Interviewer: The target is the phage gp6-like head-tail connector protein from Eubacteriales: MTAAGRAAEADERLAACKKYMKVDYDEDDELIAGLMQANDAYLSGAGVRREINPAQHDLIVQAMTLQMYDARGADTPQQALETVPPVVRQMLNQLKLRCNYGGADDGGTSG

The starting nanobody is: EVQLVESGGGLVQAGGSLRLSCAASGFDFSFSRIYWYRQAPGKEREWVAAIHYSGRTKYADSVKGRFTISRDNSKNTVYLQMNSLKPEDTAVYYCNVNRISGSLTRDDYWGQGTQVTVSS

Predicted starting complex, target first:
Amino acid sequence: MTAAGRAAEADERLAACKKYMKVDYDEDDELIAGLMQANDAYLSGAGVRREINPAQHDLIVQAMTLQMYDARGADTPQQALETVPPVVRQMLNQLKLRCNYGGADDGGTSG
Amino acid sequence: EVQLVESGGGLVQAGGSLRLSCAASGFDFSFSRIYWYRQAPGKEREWVAAIHYSGRTKYADSVKGRFTISRDNSKNTVYLQMNSLKPEDTAVYYCNVNRISGSLTRDDYWGQGTQVTVSS
Repeated sequence: MTAAGRAAEADERLAACKKYMKVDYDEDDELIAGLMQANDAYLSGAGVRREINPAQHDLIVQAMTLQMYDARGADTPQQALETVPPVVRQMLNQLKLRCNYGGADDGGTSG
Repeated sequence: EVQLVESGGGLVQAGGSLRLSCAASGFDFSFSRIYWYRQAPGKEREWVAAIHYSGRTKYADSVKGRFTISRDNSKNTVYLQMNSLKPEDTAVYYCNVNRISGSLTRDDYWGQGTQVTVSS
């Protein structure tokens, strides 16, 4: 993916996140993008690969970003996960499972 | 139950001032982002101002420099000070909060609105 393609995708993800969060102004774009990046990094470090299910990954990031943005007891991604609705944690657990087994790509049991 | 009640609207001549209030209850006001919106007859509702829990404020371009949003957490109240009013500011003004629900949807809460009429 080219640098221009990455920038366009990042802009689209930001716009979707702002719509989810009901942020109708642009002045916090840098802050929101930074929170999204922190949440992306946290999920990546936890073994989540966005390409396995981009839509589910992005919903999790949006929910976490909202908790941090509105300061609902969440200054970090870990704290955000503790405060999101339980369905978000369930989605994350299922996505981690798919990423750990590589979906269909894992192919077999080692056995 | 979340409740939002606007007050302070009225009839004012162009160039005048009004102060709107939004009394809030039923949620953690001190950690909530609160909005003012307005809706003129025959038009879609439009965003006017926002106040973050930290006190940081944002404004639509059409009102910058004339309107000031503020909050008093001890009274669970948000204010909109409107100065240098123009006839195009005539609208019903609403305060709004949204909260994420357990189903990942946003729950929007609106007050009943308060009418502001600016005569030329």

Designer: All structures and binding effects here are predicted rather than measured, and may be mistaken.

Interviewer: The first trial is R99Q, numbering sequentially along each chain. What happens?

Designer: The binder's R99, in CDR3, has no lasting contact with the target. The swap is predicted to be harmless, but brings no gain and is not kept. Glutamine finds no partner either.

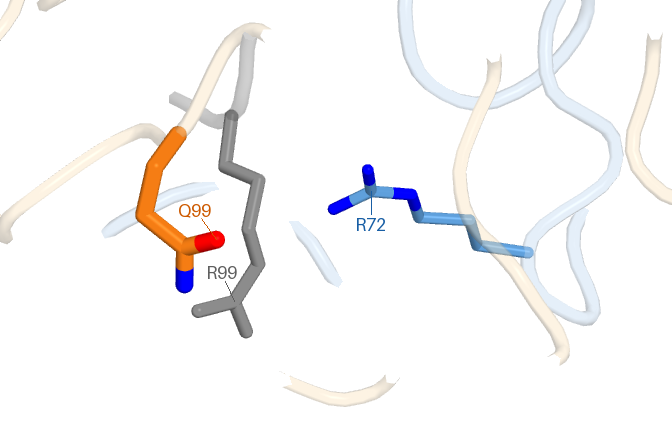
R99Q near target R72, with the old side chain gray, the new one orange and the target blue. In every panel, a dashed line is a polar contact in that particular model; the text goes by what most predictions agree on, which may be fewer bonds.

Interviewer: What about H52Y with R56W, in CDR2?

Designer: H52 hydrogen-bonds to the backbone of target Y69, and R56 forms a salt bridge with target D28. The pair ranks lower than the start. No reliable binding arrangement emerges, so contacts cannot tell us which swap is responsible.

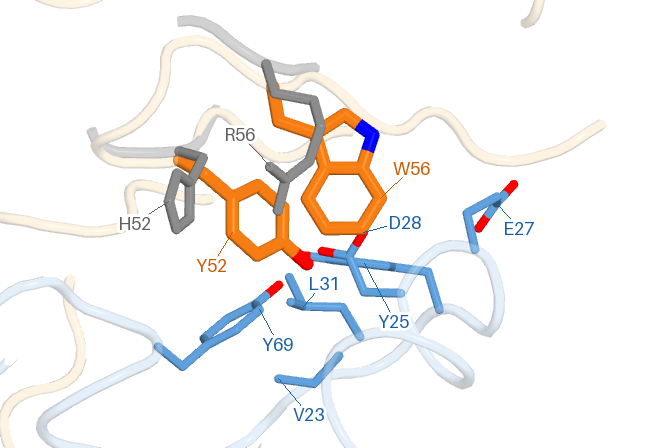
H52Y and R56W overlaid on the earlier pose, near target Y25, D28 and Y69.

Interviewer: And R56W with S54G?

Designer: S54, also in CDR2, has no steady partner, while R56 pairs with target D28. Predicted affinity is about unchanged, so the starting design stays. W56 rests against target Y69, perhaps offsetting the lost salt bridge.

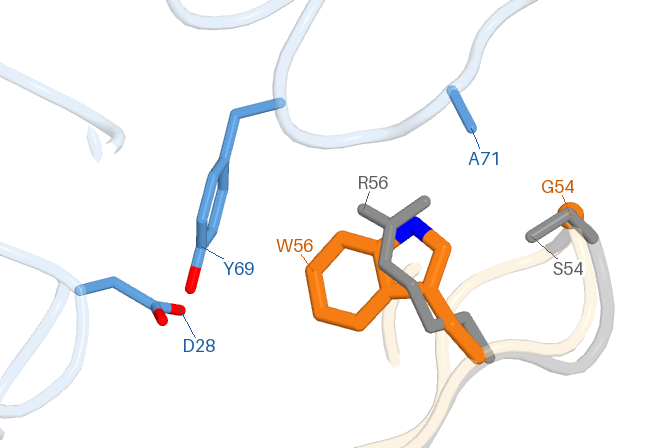
R56W and S54G near target D28, Y69 and A71, with the old binder overlaid on the new pose.

Interviewer: What does R106L do in CDR3?

Designer: R106 only grazes target Y20, M21 and K22. With leucine, predicted affinity rises, and this becomes the best design so far. L106 nestles against target M21 and K22. A nonpolar side chain probably suits the methionine and the lysine's hydrocarbon stem better than another positive charge does.

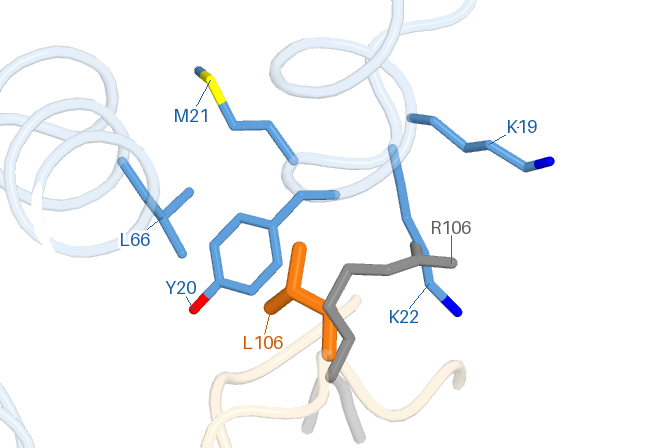
R106L beside target Y20, M21, K22 and L66.

Interviewer: Building on that, how do Y59D and N98K fare?

Designer: Y59 in CDR2 brushes target E27, and N98 in CDR3 lies against target K22. The design ranks about level, and neither swap is kept. Both new residues make much the same contacts as the old, though binder W47 loses touch with target D24.

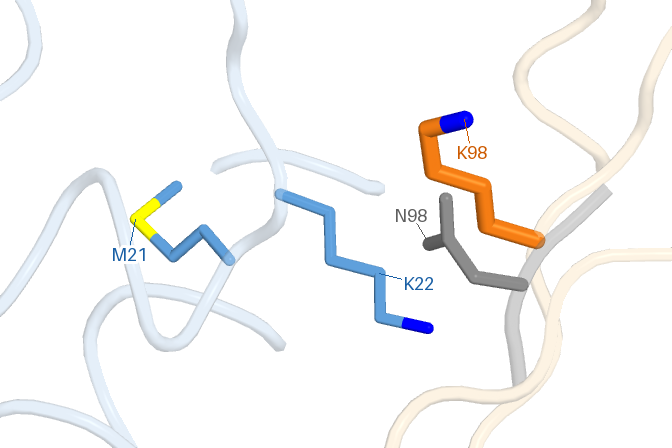
N98K beside target M21 and K22.

Interviewer: Suppose R56L comes with Y59M?

Designer: These replace the arginine paired with target D28 and the tyrosine skimming target E27. They are expected to hurt badly. The complex cannot be modelled with confidence, and since earlier trials tolerate changes at both positions, the cause is unclear.

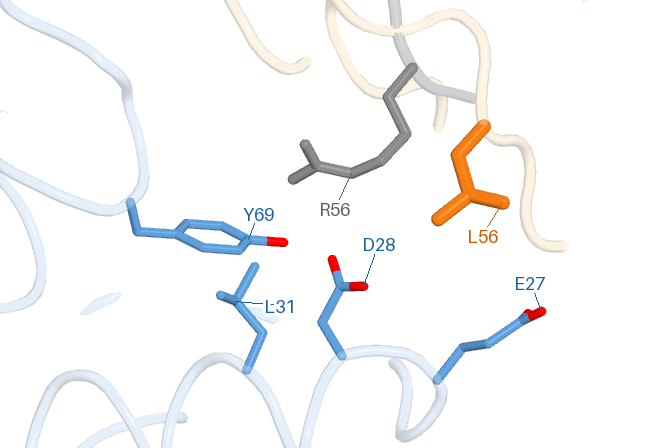
R56L near target E27, D28, L31 and Y69.

Interviewer: What about D28E and R33H in the binder's CDR1?

Designer: The binder's own D28 hardly reaches target R72. R33 hydrogen-bonds to the backbone of target M21, lies against Y69 and forms a salt bridge with D70. Predicted affinity falls sharply, with no dependable placement of the binder. Histidine, shorter and mostly uncharged, probably cannot do arginine's jobs, though this trial does not separate the swaps.

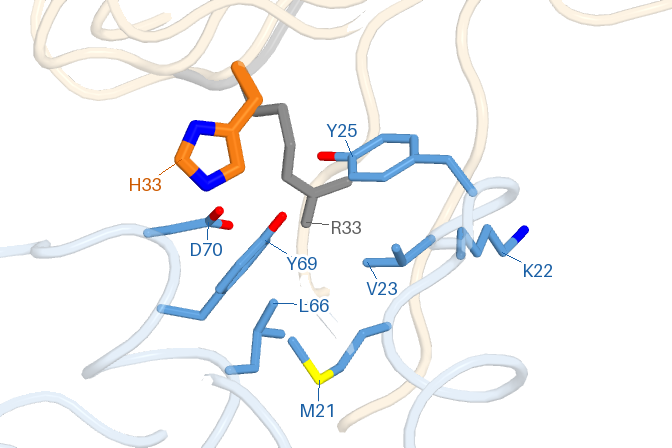
R33H overlaid on the earlier pose, near target M21, Y69 and D70.

Interviewer: How about Y53H and R56F?

Designer: Y53 in CDR2 leans on target D70 and A71, and R56 pairs with target D28. The combination is predicted to be harmful. H53 keeps that packing and adds a hydrogen bond to the D70 backbone, but F56 has no steady partner. Losing the salt bridge without a replacement may be the cost.

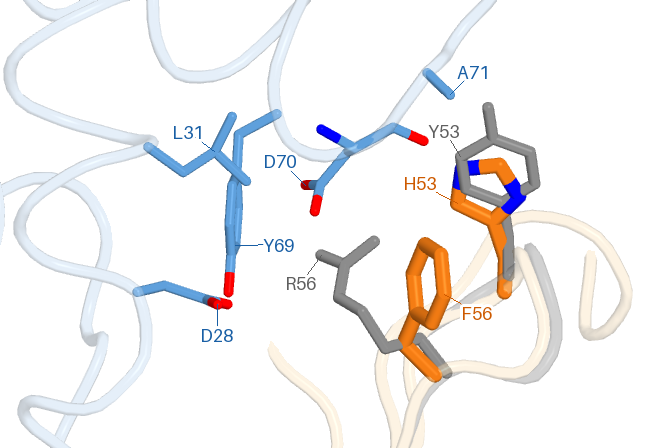
Y53H and R56F near target D28, Y69, D70 and A71.

Interviewer: And Y53T with G102P?

Designer: Y53 again starts against target D70 and A71, while G102 in CDR3 skims target P85 and V87. This ranks much higher, and both swaps join R106L in the best design so far. T53 hydrogen-bonds to the backbone of target D70, and binder H52 now also presses against target Y69. P102 still makes little contact. The smaller threonine may let CDR2 settle, and proline may stiffen CDR3, but neither can take sole credit.

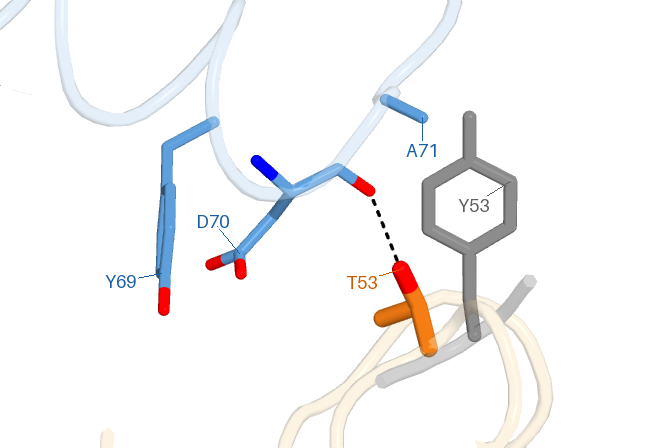
Y53T beside target Y69, D70 and A71.

Interviewer: What follows from H52F with R56W?

Designer: H52 both touches target Y69 and bonds to its backbone, and R56 still pairs with target D28. The result ranks far lower. F52 contacts target Y69 and D70, but its ring cannot form that hydrogen bond, and W56 has no stable contact. Losing both polar links plausibly explains the drop.

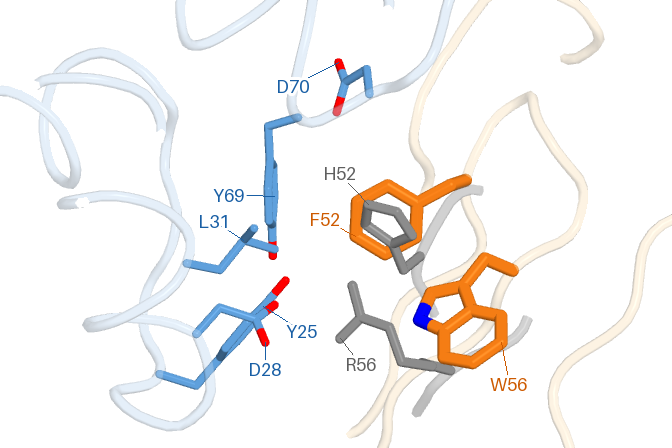
H52F and R56W near target D28, Y69 and D70.

Interviewer: What does R33G do alone?

Designer: It removes the side chain linking target M21, Y69 and D70. That is predicted to be very harmful, and no trustworthy complex results. As a single swap, it shows that the prediction depends on R33, probably because arginine supplies reach, charge and hydrogen bonding together.

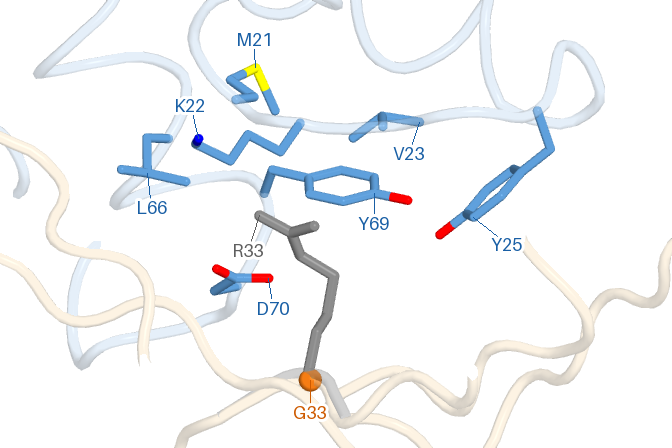
R33G overlaid on the earlier pose, near target M21, Y69 and D70.

Interviewer: And R33Y together with T53H?

Designer: R33 holds those same partners, and T53 bonds to the backbone of target D70. Predicted affinity falls steeply, and the binder's position becomes uncertain. Tyrosine's bulk seems no substitute for arginine's charge, although T53H may contribute.

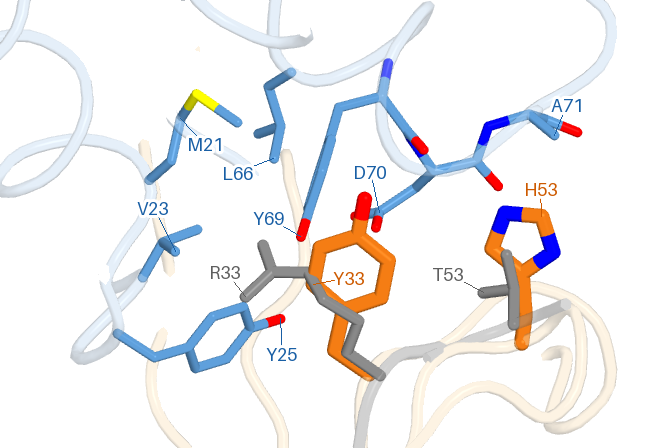
R33Y and T53H overlaid on the earlier pose, near target M21, Y69, D70 and A71.

Interviewer: What happens with K58R and I100L?

Designer: K58 in CDR2 lies along target Y25 and E27, and I100 in CDR3 sits against target L66 and P85. The pair is expected to help, and both swaps are carried forward. The new residues keep those contacts, and R58 also forms a salt bridge with target D28, as lysine does in the starting design. The gain could come from that restored bridge, from leucine's different branching, or both.

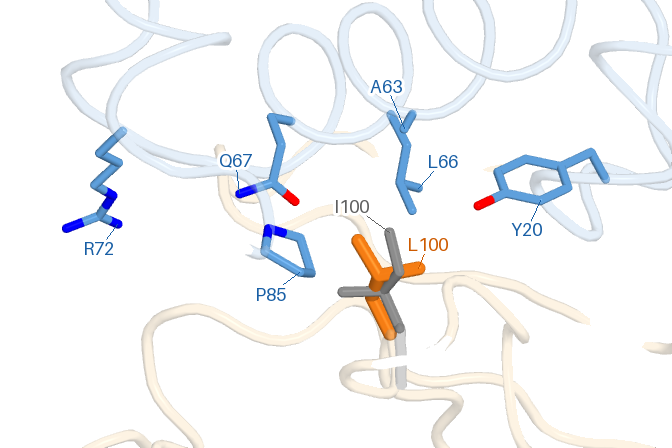
I100L among target L66, Q67 and P85.

Interviewer: How do L100T and L106A compare with that design?

Designer: L100 covers target L66 and P85, while L106 touches target M21, K22 and L66. The variant ranks far below it. T100 retains only target L66, A106 has no lasting contact, and binder L104 loses its backbone hydrogen bond to target Y20. This largely hydrophobic patch appears to need larger nonpolar side chains.

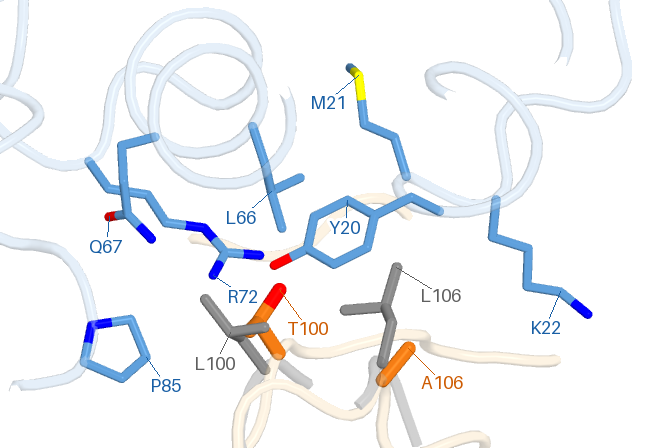
L100T and L106A near target M21, K22, L66 and P85.

Interviewer: What about H52Y and R56W on the best design so far?

Designer: H52 has its packing and backbone bond at target Y69, and R56 its bridge to target D28. Here the pair is expected to hurt greatly. Y52 touches Y69 without the hydrogen bond, W56 has no steady partner, and binder T53 loses its bond to target D70. The larger ring at 52 may unsettle its neighbours.

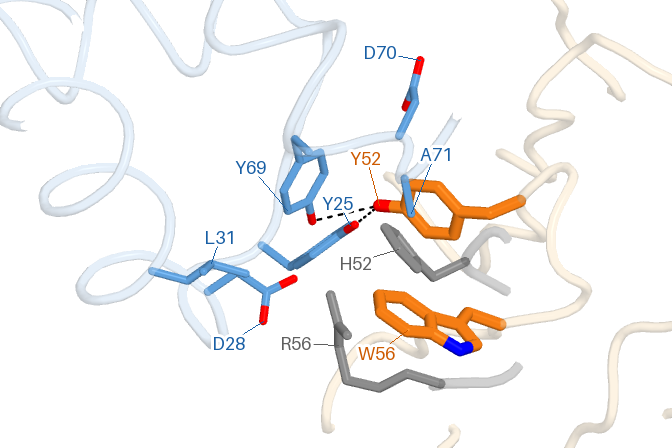
H52Y and R56W near target D28, Y69, D70 and A71.

Interviewer: And if H52Y comes with N98L?

Designer: H52 engages target Y69, and N98 rests on target K22. Predicted affinity falls a long way. L98 keeps its contact, but Y52 switches to target Y25, packing and hydrogen-bonding there. Binder Y35 and Y37 lose their hydrogen bonds to target K22 and D24, suggesting that the new contact costs more than it provides.

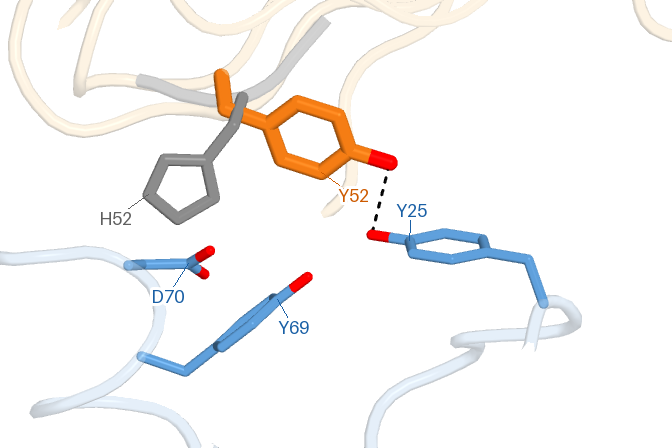
H52Y beside target Y25, Y69 and D70.

Interviewer: What does R56W do by itself?

Designer: It replaces the arginine bridging to target D28. The design ranks about the same, so arginine stays. W56 hydrogen-bonds to target D28 and lies against L31 and Y69, apparently an even trade. This points to H52Y as the damaging addition when the two come together.

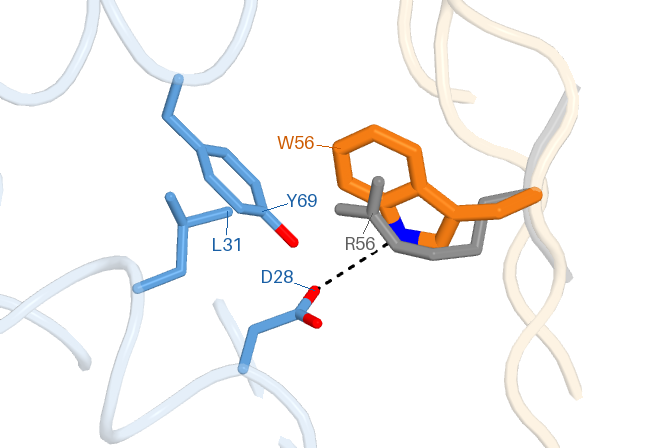
R56W beside target D28, L31 and Y69.

Interviewer: Which design ranks highest overall?

Designer: The one carrying Y53T, K58R, I100L, G102P and R106L, which ranks far above the start and has a confidently predicted interface: EVQLVESGGGLVQAGGSLRLSCAASGFDFSFSRIYWYRQAPGKEREWVAAIHTSGRTRYADSVKGRFTISRDNSKNTVYLQMNSLKPEDTAVYYCNVNRLSPSLTLDDYWGQGTQVTVSS

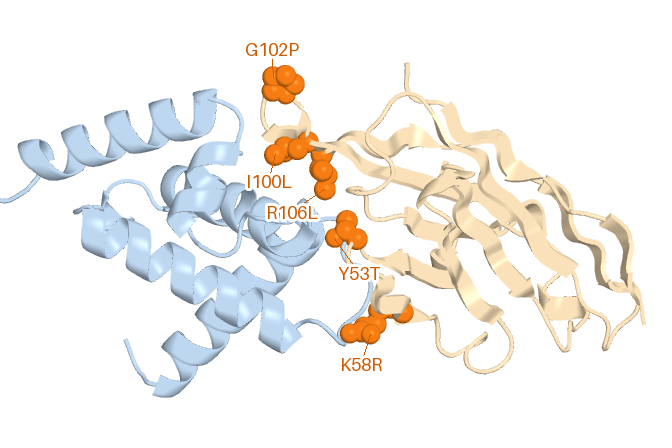
The final complex, with the target pale blue, the binder pale orange and side chains that differ from the start as orange spheres.

Interviewer: What does this target want from a binder?

Designer: The predictions favor arginine at binder position 33, spanning target M21, Y69 and D70, and histidine at 52, bonding to the Y69 backbone. They favor leucines at 100 and 106 which, alongside binder L104, cover the nonpolar surface around target M21, L66, P85 and V88. Threonine at 53 and proline at 102 are favored as a pair.

Around these, binder R56, R58 and K64 meet the target's acidic E27 and D28, and binder D108 pairs with target K22. Binder Y35, Y37 and W47 contact target K22, D24 and Y25, though no trial swaps them. Position 56 tolerates tryptophan, while designs with leucine or phenylalanine there, each alongside another swap, rank lower. Above all, the predictions argue against replacing R33, putting a larger aromatic ring at 52, or shrinking the leucines at 100 and 106 together.